# Design review: a minibinder against a bacterial phosphoesterase

Target, a bacterial phosphoesterase: MIGILSDSHDNLTRVREAVRLFNDAGCDLVIHAGDFVAPFTVEELRNLRAPVKAVYGNCDGEKAGLARAFAGLGEIRAAPLRFTHAGRRFAVCHLDGAARKLADAKAGDVVVFGHTHRPSSERRNGVLLVNPGEAGGWLRGKSTVVLLDPAVLAVEIVTL

Starting binder, 73 residues: QVNIEKVMLELLMDVIEVFLKKKGKITLLDVMRVELKIFDKYGPYMTAEDQQKLYNFEQEIMKAVAAYRKANQ

In silico complex, binder last:
Amino acid sequence: MIGILSDSHDNLTRVREAVRLFNDAGCDLVIHAGDFVAPFTVEELRNLRAPVKAVYGNCDGEKAGLARAFAGLGEIRAAPLRFTHAGRRFAVCHLDGAARKLADAKAGDVVVFGHTHRPSSERRNGVLLVNPGEAGGWLRGKSTVVLLDPAVLAVEIVTL
Amino acid sequence: QVNIEKVMLELLMDVIEVFLKKKGKITLLDVMRVELKIFDKYGPYMTAEDQQKLYNFEQEIMKAVAAYRKANQ
């Protein structure tokens, strides 16, 4: 099971709920598609039993602070981030246009993105595109995350 | 077809309008809300490169708003 969140925007209450959900689901990887904002969000993610793979978003102005906070937790970098997990190739970015470009290039089996704050799951050219929506819930009023089963590429959008 | 420079100008002008309506008490959330409205309106017609340009421009607006708030609080 893979946990996916994005656009948390310093809502520590919702991040704690996401951590609990992902640990209870037995996630072995968590993906964050950007817009943590402050490094304090990273400290909540340390309560995950799983490592975190992340990219920066448009509101992540404290990049050096975020990178330092990620030490020992996992990996954060500028998009795109590519890796293999559970036999699936992943590409992580923040903008939906970049996600479509990665899917068209067949840059992975799964492309994870954020920014729009709208949860979605769709196929494009045989590639699964996943947006977990906004974990923070600030801008569109609904906090969401994703549970992904990589064995069957099943996506569950979970309201926090 | 979208003219990215006009879209960027629309973003800036909408941020300025919020700034004036709130008498300078603009937040980073206000900027994000405006940018999401612009992305909802034009995003489907934008190339990945144009989205990146708009994203980079919003980053500069965010920096300016943060600096303004720090200097005036």

The site is formed mostly by target loops. The binder's second helix lies against target His115, His117, Arg118, Leu139 and Arg140, while its third runs past target Asn58, Leu95, Asp96 and Lys101. All structures and binding outcomes here are computed, and none has been measured. Each variant is compared with the parent sequence, meaning the best design up to that point.

## 1. M8K

M8K brings no predicted change in affinity from the parent sequence, which is retained. This position lies in the binder's first helix, where neither methionine nor lysine keeps contact with the target.

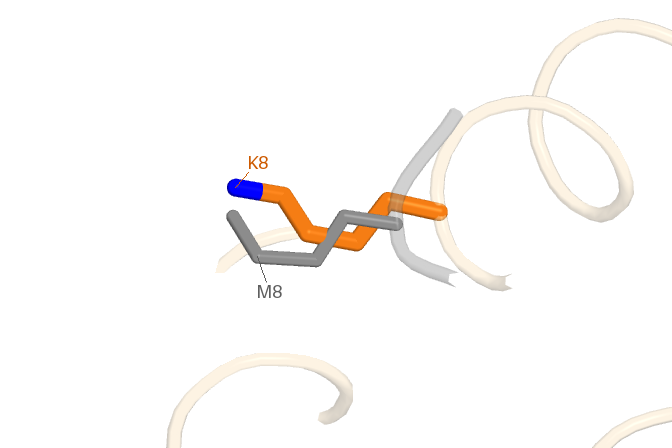
M8K, with no target residue near enough to draw; close-ups show the old side chain in gray, the new in orange and target residues in blue. Each close-up shows one of several predicted models, with close polar atoms joined by dashes; a bond that most other predictions lack is treated as absent in the text.

## 2. Q52E

Q52E appears to have no effect on predicted binding and is not kept. Binder Gln52, in the third helix, rests against target Leu95, whereas glutamate only grazes it, suggesting that this contact contributes little.

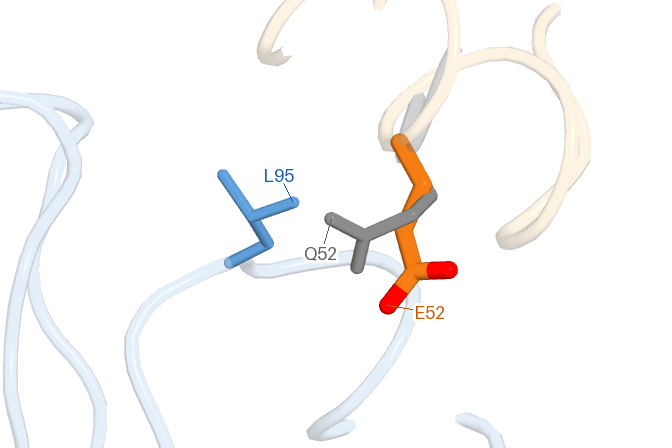
Q52E beside target Leu95.

## 3. L36K

The mutation modeled here is L36K, and it appears to impair binding. Binder Leu36, in the second helix, nestles against target Thr116, His117 and Leu139. With lysine, the binder cannot be placed reliably, plausibly because a charge suits this partly hydrophobic patch poorly. Leucine stays.

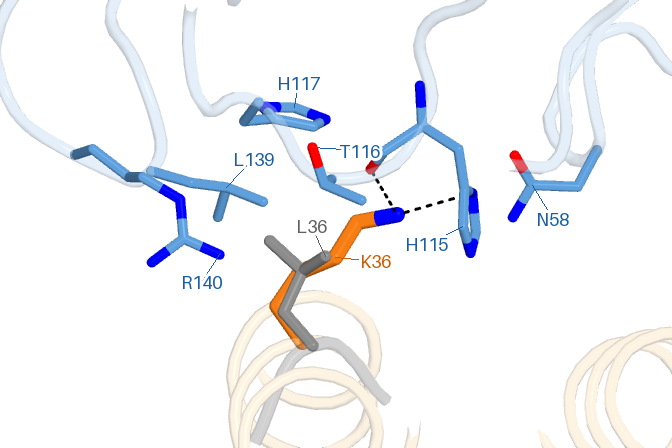
L36K among target Thr116, His117, Leu139 and Arg140.

## 4. E35L

Following E35L, the complex shows weaker predicted binding. Binder Glu35, also in the second helix, hydrogen-bonds to target His115. Leucine's side chain cannot make that bond, which may explain why the docking becomes uncertain. The parent sequence stands.

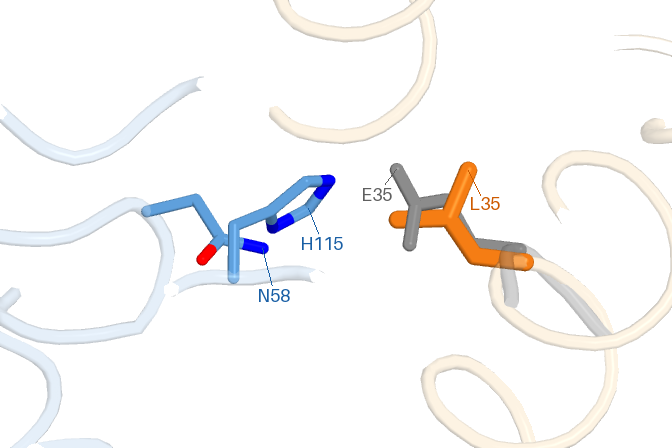
E35L near target Asn58 and His115.

## 5. Y55M

For Y55M, predicted affinity improves on the parent sequence. Binder Tyr55, in the third helix, touches target Gly57, Asn58, His94 and Leu95 and hydrogen-bonds to the Asn58 backbone. Methionine gives up that bond and the His94 contact but keeps the rest.

Elsewhere, binder Arg33, Leu36 and Met62 gain contacts with target Leu139, Arg140 and Cys59, respectively. A slimmer, flexible side chain may let both helices settle more closely. Y55M is carried forward.

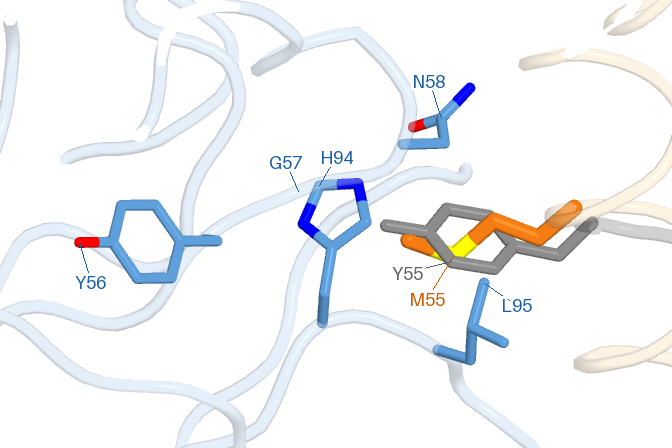
Y55M against target Gly57, Asn58, His94 and Leu95.

## 6. D40Q

D40Q appears to impair predicted binding severely and is set aside. Binder Asp40, in the second helix, forms salt bridges with target Arg118 and Arg140. Neutral glutamine leaves no dependable binding geometry, suggesting that this parent sequence relies on the charge pairing.

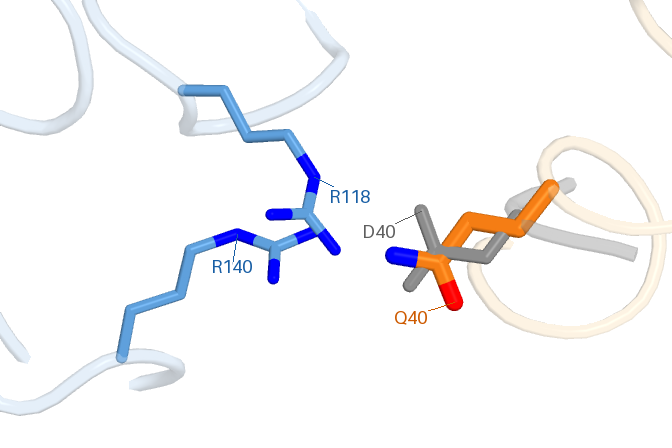
D40Q facing target Arg118 and Arg140.

## 7. L36N

With L36N modeled, binding appears to be greatly impaired, so leucine remains. Binder Leu36 contacts target Thr116, His117, Leu139 and Arg140, while the shorter, polar asparagine yields no trustworthy placement. Together with the lysine result, this points to a need for hydrophobic bulk.

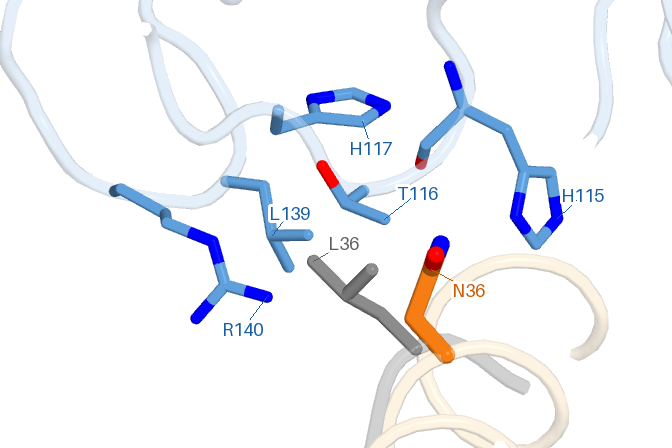
L36N among target Thr116, His117, Leu139 and Arg140.

## 8. D40N

Following D40N, predicted binding declines, and the mutation is dropped. Asparagine has nearly the shape of aspartate but cannot form its salt bridges to target Arg118 and Arg140, and the binder's position is again unresolved. Charge therefore seems to matter in this setting.

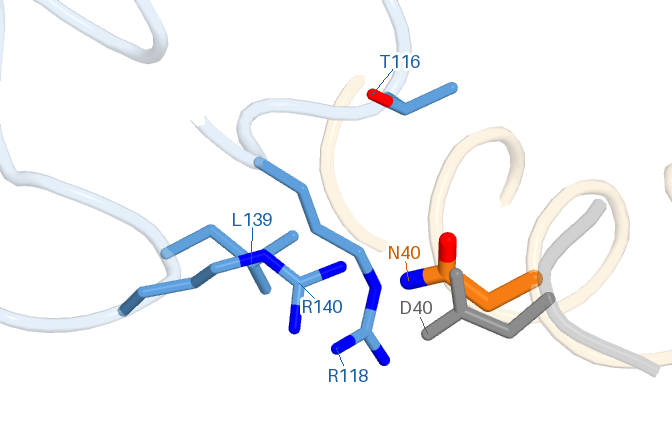
D40N near target Arg118, Leu139 and Arg140.

## 9. E35D

Predicted affinity for E35D is level with the parent sequence, so glutamate stays. Aspartate preserves the hydrogen bond to target His115, suggesting that the carboxylate matters more than side-chain length.

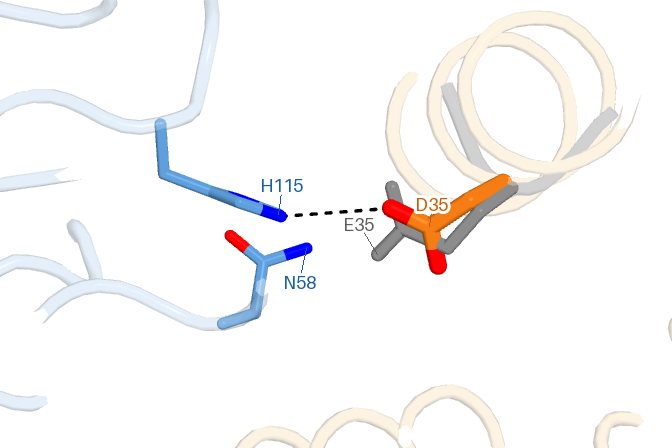
E35D near target Asn58 and His115.

## 10. I38V, F39D and D40Q

Together, I38V, F39D and D40Q appear to improve predicted binding, and all three enter the parent sequence. In the binder's second helix, position 38 stays clear of the target. Binder Phe39 lies against target Asp96 and His115; its replacement, aspartate, keeps the His115 contact and hydrogen-bonds to target Asn58. Binder Gln40 meets target Leu139 in place of the arginine salt bridges.

Binder Leu28, Ala48 and Glu58 gain packing with target Val37, Lys101 and Asn58, respectively. Meanwhile, binder Leu29 and Arg33 leave target Leu139, and binder Glu35 loses its bond to target His115.

D40Q alone is predicted to be very damaging, so its effect depends on its neighbors. The new carboxylate at position 39 may supply an alternative anchor, but no variant isolates its contribution.

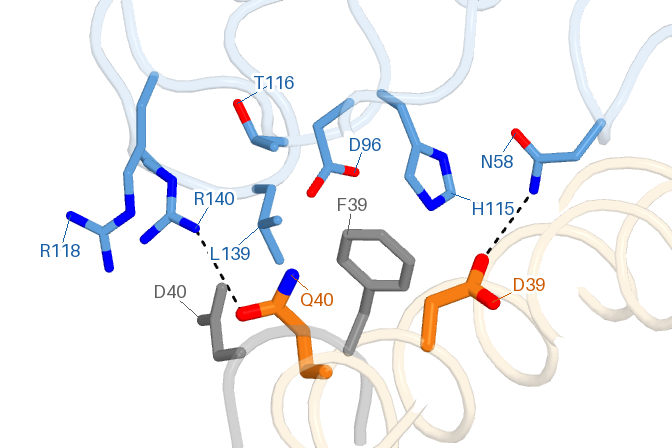
F39D and D40Q with target Asn58, Asp96, His115, Arg118, Leu139 and Arg140.

## 11. E49Y, Q52I and E58Y

This variant combines E49Y, Q52I and E58Y, and its modeled binding is far weaker, so none is kept. In the parent's third helix, Glu49 forms a salt bridge with target Lys101, Gln52 brushes target Leu95, and Glu58 hydrogen-bonds to target Asn58. The variant has no convincing docked arrangement. Replacing both carboxylates with bulky rings is a plausible cause, though the mutations cannot be separated.

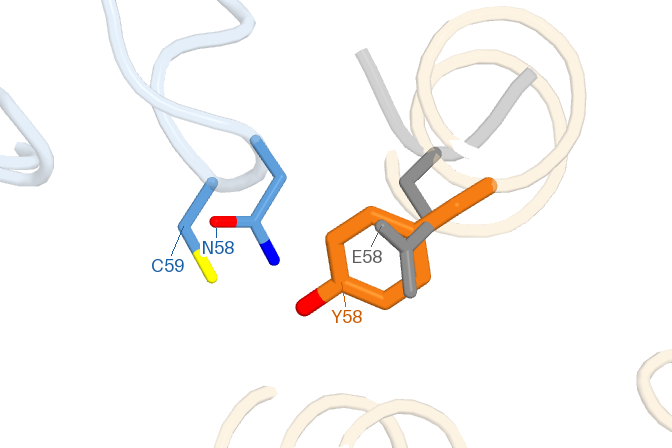
E58Y beside target Asn58 and Cys59.

## 12. L28I, Q51E and Q52L

Following L28I, Q51E and Q52L, the complex shows impaired predicted binding, and the parent sequence stands. Binder Ile28 keeps leucine's contact with target Val37, while binder Leu52 loses touch with target Leu95. Binder Gln51 hydrogen-bonds to target Asp96 and the Gly97 backbone; glutamate instead pairs with target Lys101.

Binder Ala48 also leaves target Gly97, and binder Glu58 loses its bond to target Asn58. New contacts elsewhere, including binder Asp39 bonding to target His115, seem insufficient to compensate. Repulsion between binder Glu51 and target Asp96 may contribute, but is not tested separately.

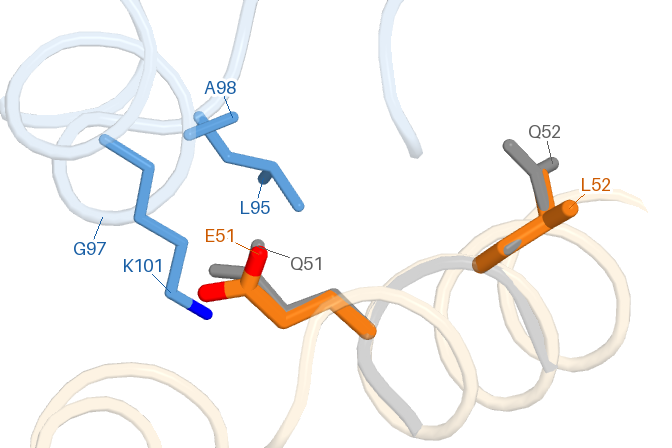
Q51E and Q52L near target Leu95, Gly97 and Lys101, with the old binder laid onto the new pose.

## 13. E35R

For E35R, predicted affinity falls sharply from the parent sequence, which is retained. Binder Glu35 by now only skims target Asn58 and Cys59, and arginine makes similarly faint contact with target Asn58, Leu95 and His115.

Binder Asp39 trades packing against target His115 for a hydrogen bond, while binder Leu28 and Ala48 lose target Val37 and Lys101, respectively. The long, positive side chain may unsettle the wider interface, consistent with a preference for an acid here.

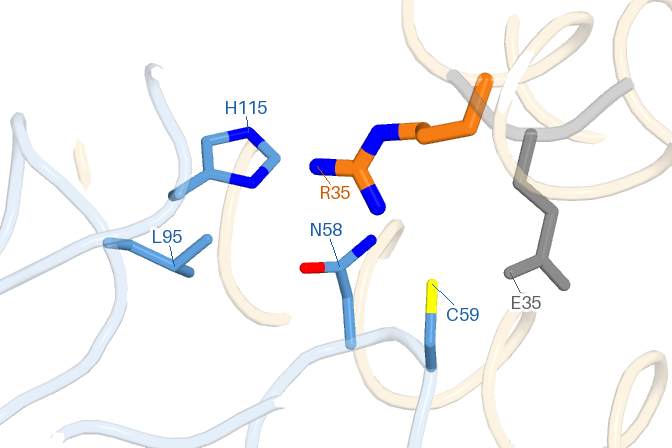
E35R near target Asn58, Cys59, Leu95 and His115.

## 14. L28Y

L28Y appears to improve predicted binding and is carried forward. Binder Leu28, in the second helix, sits against target Val37. Tyrosine preserves that contact and adds a hydrogen bond to target Glu62, so its ring and hydroxyl plausibly suit a spot where nonpolar and acidic surfaces meet.

Binder Glu35 and Asp39 also gain hydrogen bonds to target Asn58 and His115, respectively, and binder Gln51 picks up target Leu95.

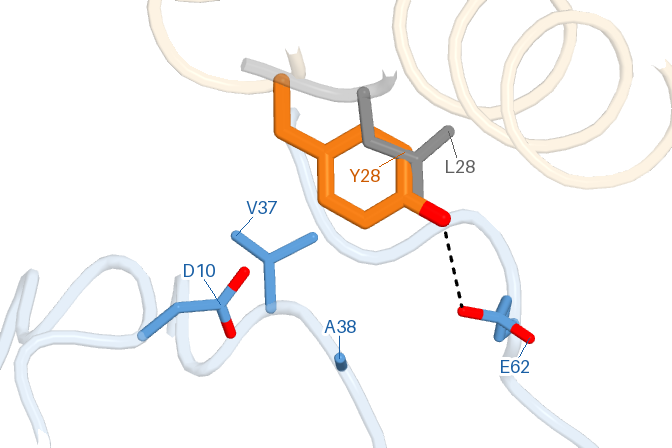
L28Y among target Asp10, Val37, Ala38 and Glu62.

## 15. K37N

The modeled mutation is K37N, and it appears to leave binding unaffected. Although it lies in the binder's second helix, neither side chain engages the target. Lysine stays.

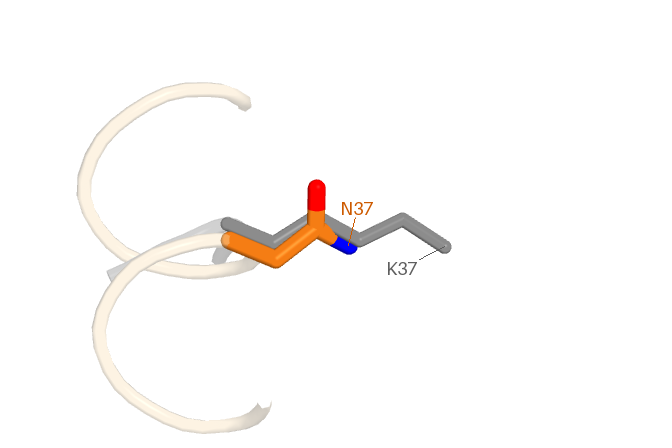
K37N, with no target residue near enough to draw.

## 16. L29M, Q52E and F57Y

Following L29M, Q52E and F57Y, predicted binding weakens, and none is adopted. Binder position 29 touches target Trp138 before and after, position 52 still grazes target Leu95, and position 57 remains off the interface. These contacts do not explain the decline.

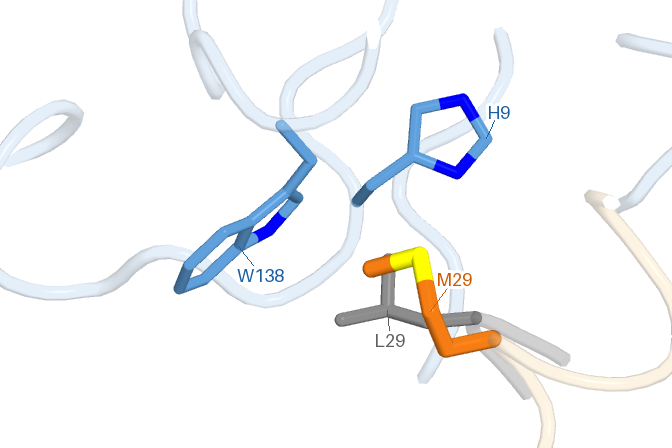
L29M beside target His9 and Trp138.

## 17. Q52E

For Q52E alone, predicted affinity matches the parent sequence, which is unchanged. Glutamate keeps the faint contact with target Leu95 and just reaches target Ala98. The preceding decline therefore probably involves L29M, F57Y or the combination of mutations.

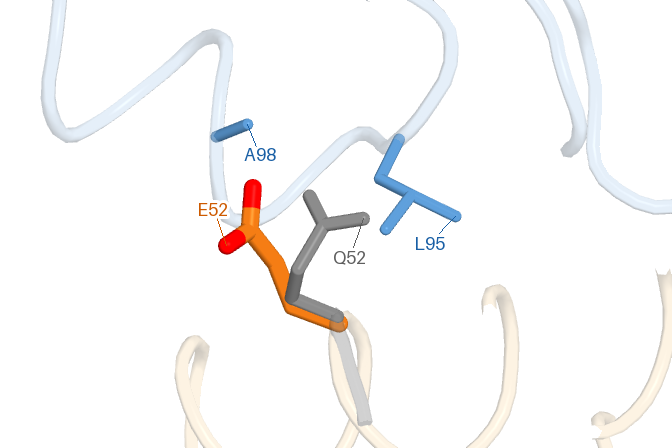
Q52E near target Leu95 and Ala98.

## 18. E17K, K53E and A67E

E17K, K53E and A67E together appear to have no effect on predicted binding and are not kept. These positions, in the binder's first and third helices, make no lasting target contact in either form, which probably explains the tolerance for altered charge.

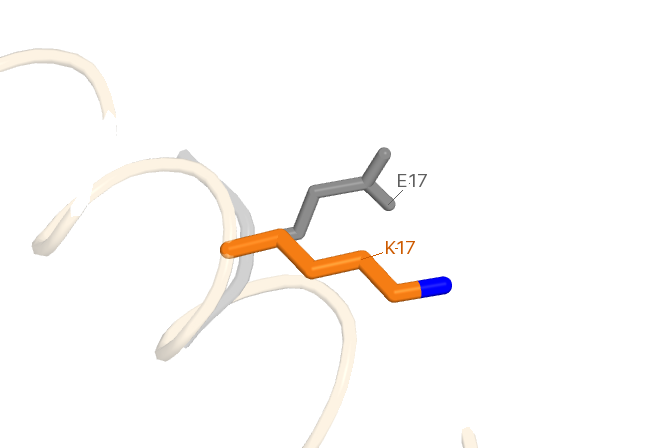
E17K, with no target residue near enough to draw.

## The resulting design and the target's preferences

The best design carries L28Y, I38V, F39D, D40Q and Y55M. It is predicted to bind far better than the starting binder, with a confidently modeled interface.

Final sequence: QVNIEKVMLELLMDVIEVFLKKKGKITYLDVMRVELKVDQKYGPYMTAEDQQKLMNFEQEIMKAVAAYRKANQ

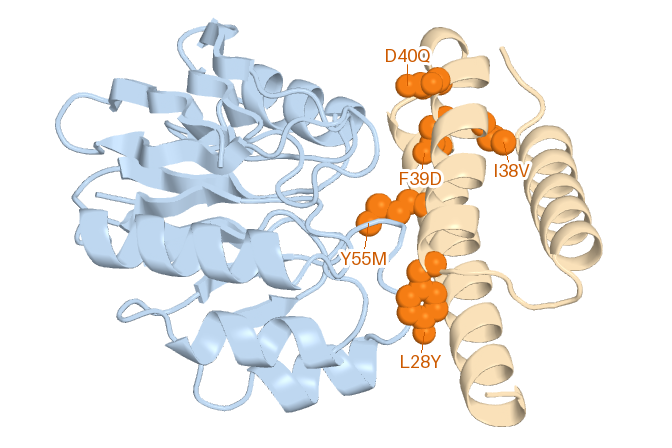
The final complex, with the target pale blue, the binder pale orange and side chains that differ from the start as orange spheres.

On the binder's second helix, the predictions favor tyrosine at 28, spanning target Val37 and Glu62, and leucine at 36 against target Leu139. They favor an acid at 35, which finally bonds to target Asn58, and support Asp39 at target His115 when it arrives with Val38 and Gln40. Binder Leu29 and Met32, never varied alone, cover target Trp138, His9 and Cys59.

On the third helix, they favor methionine over tyrosine at 55, against target Gly57, Asn58 and Leu95. The best model retains a polar network from binder Glu49 to target Lys101, binder Gln51 to target Asp96 and Gly97, and binder Glu58 and Gln59 to target Asn58. Binder Met62 meets target Cys59, and binder Lys70 pairs with target Glu62.

The predictions disfavor lysine or asparagine at binder position 36, leucine or arginine at 35, and neutralizing Asp40 on its own. Combinations that disturb the third helix's polar network also fare poorly, while Q52E and most tested mutations away from the interface make little predicted difference.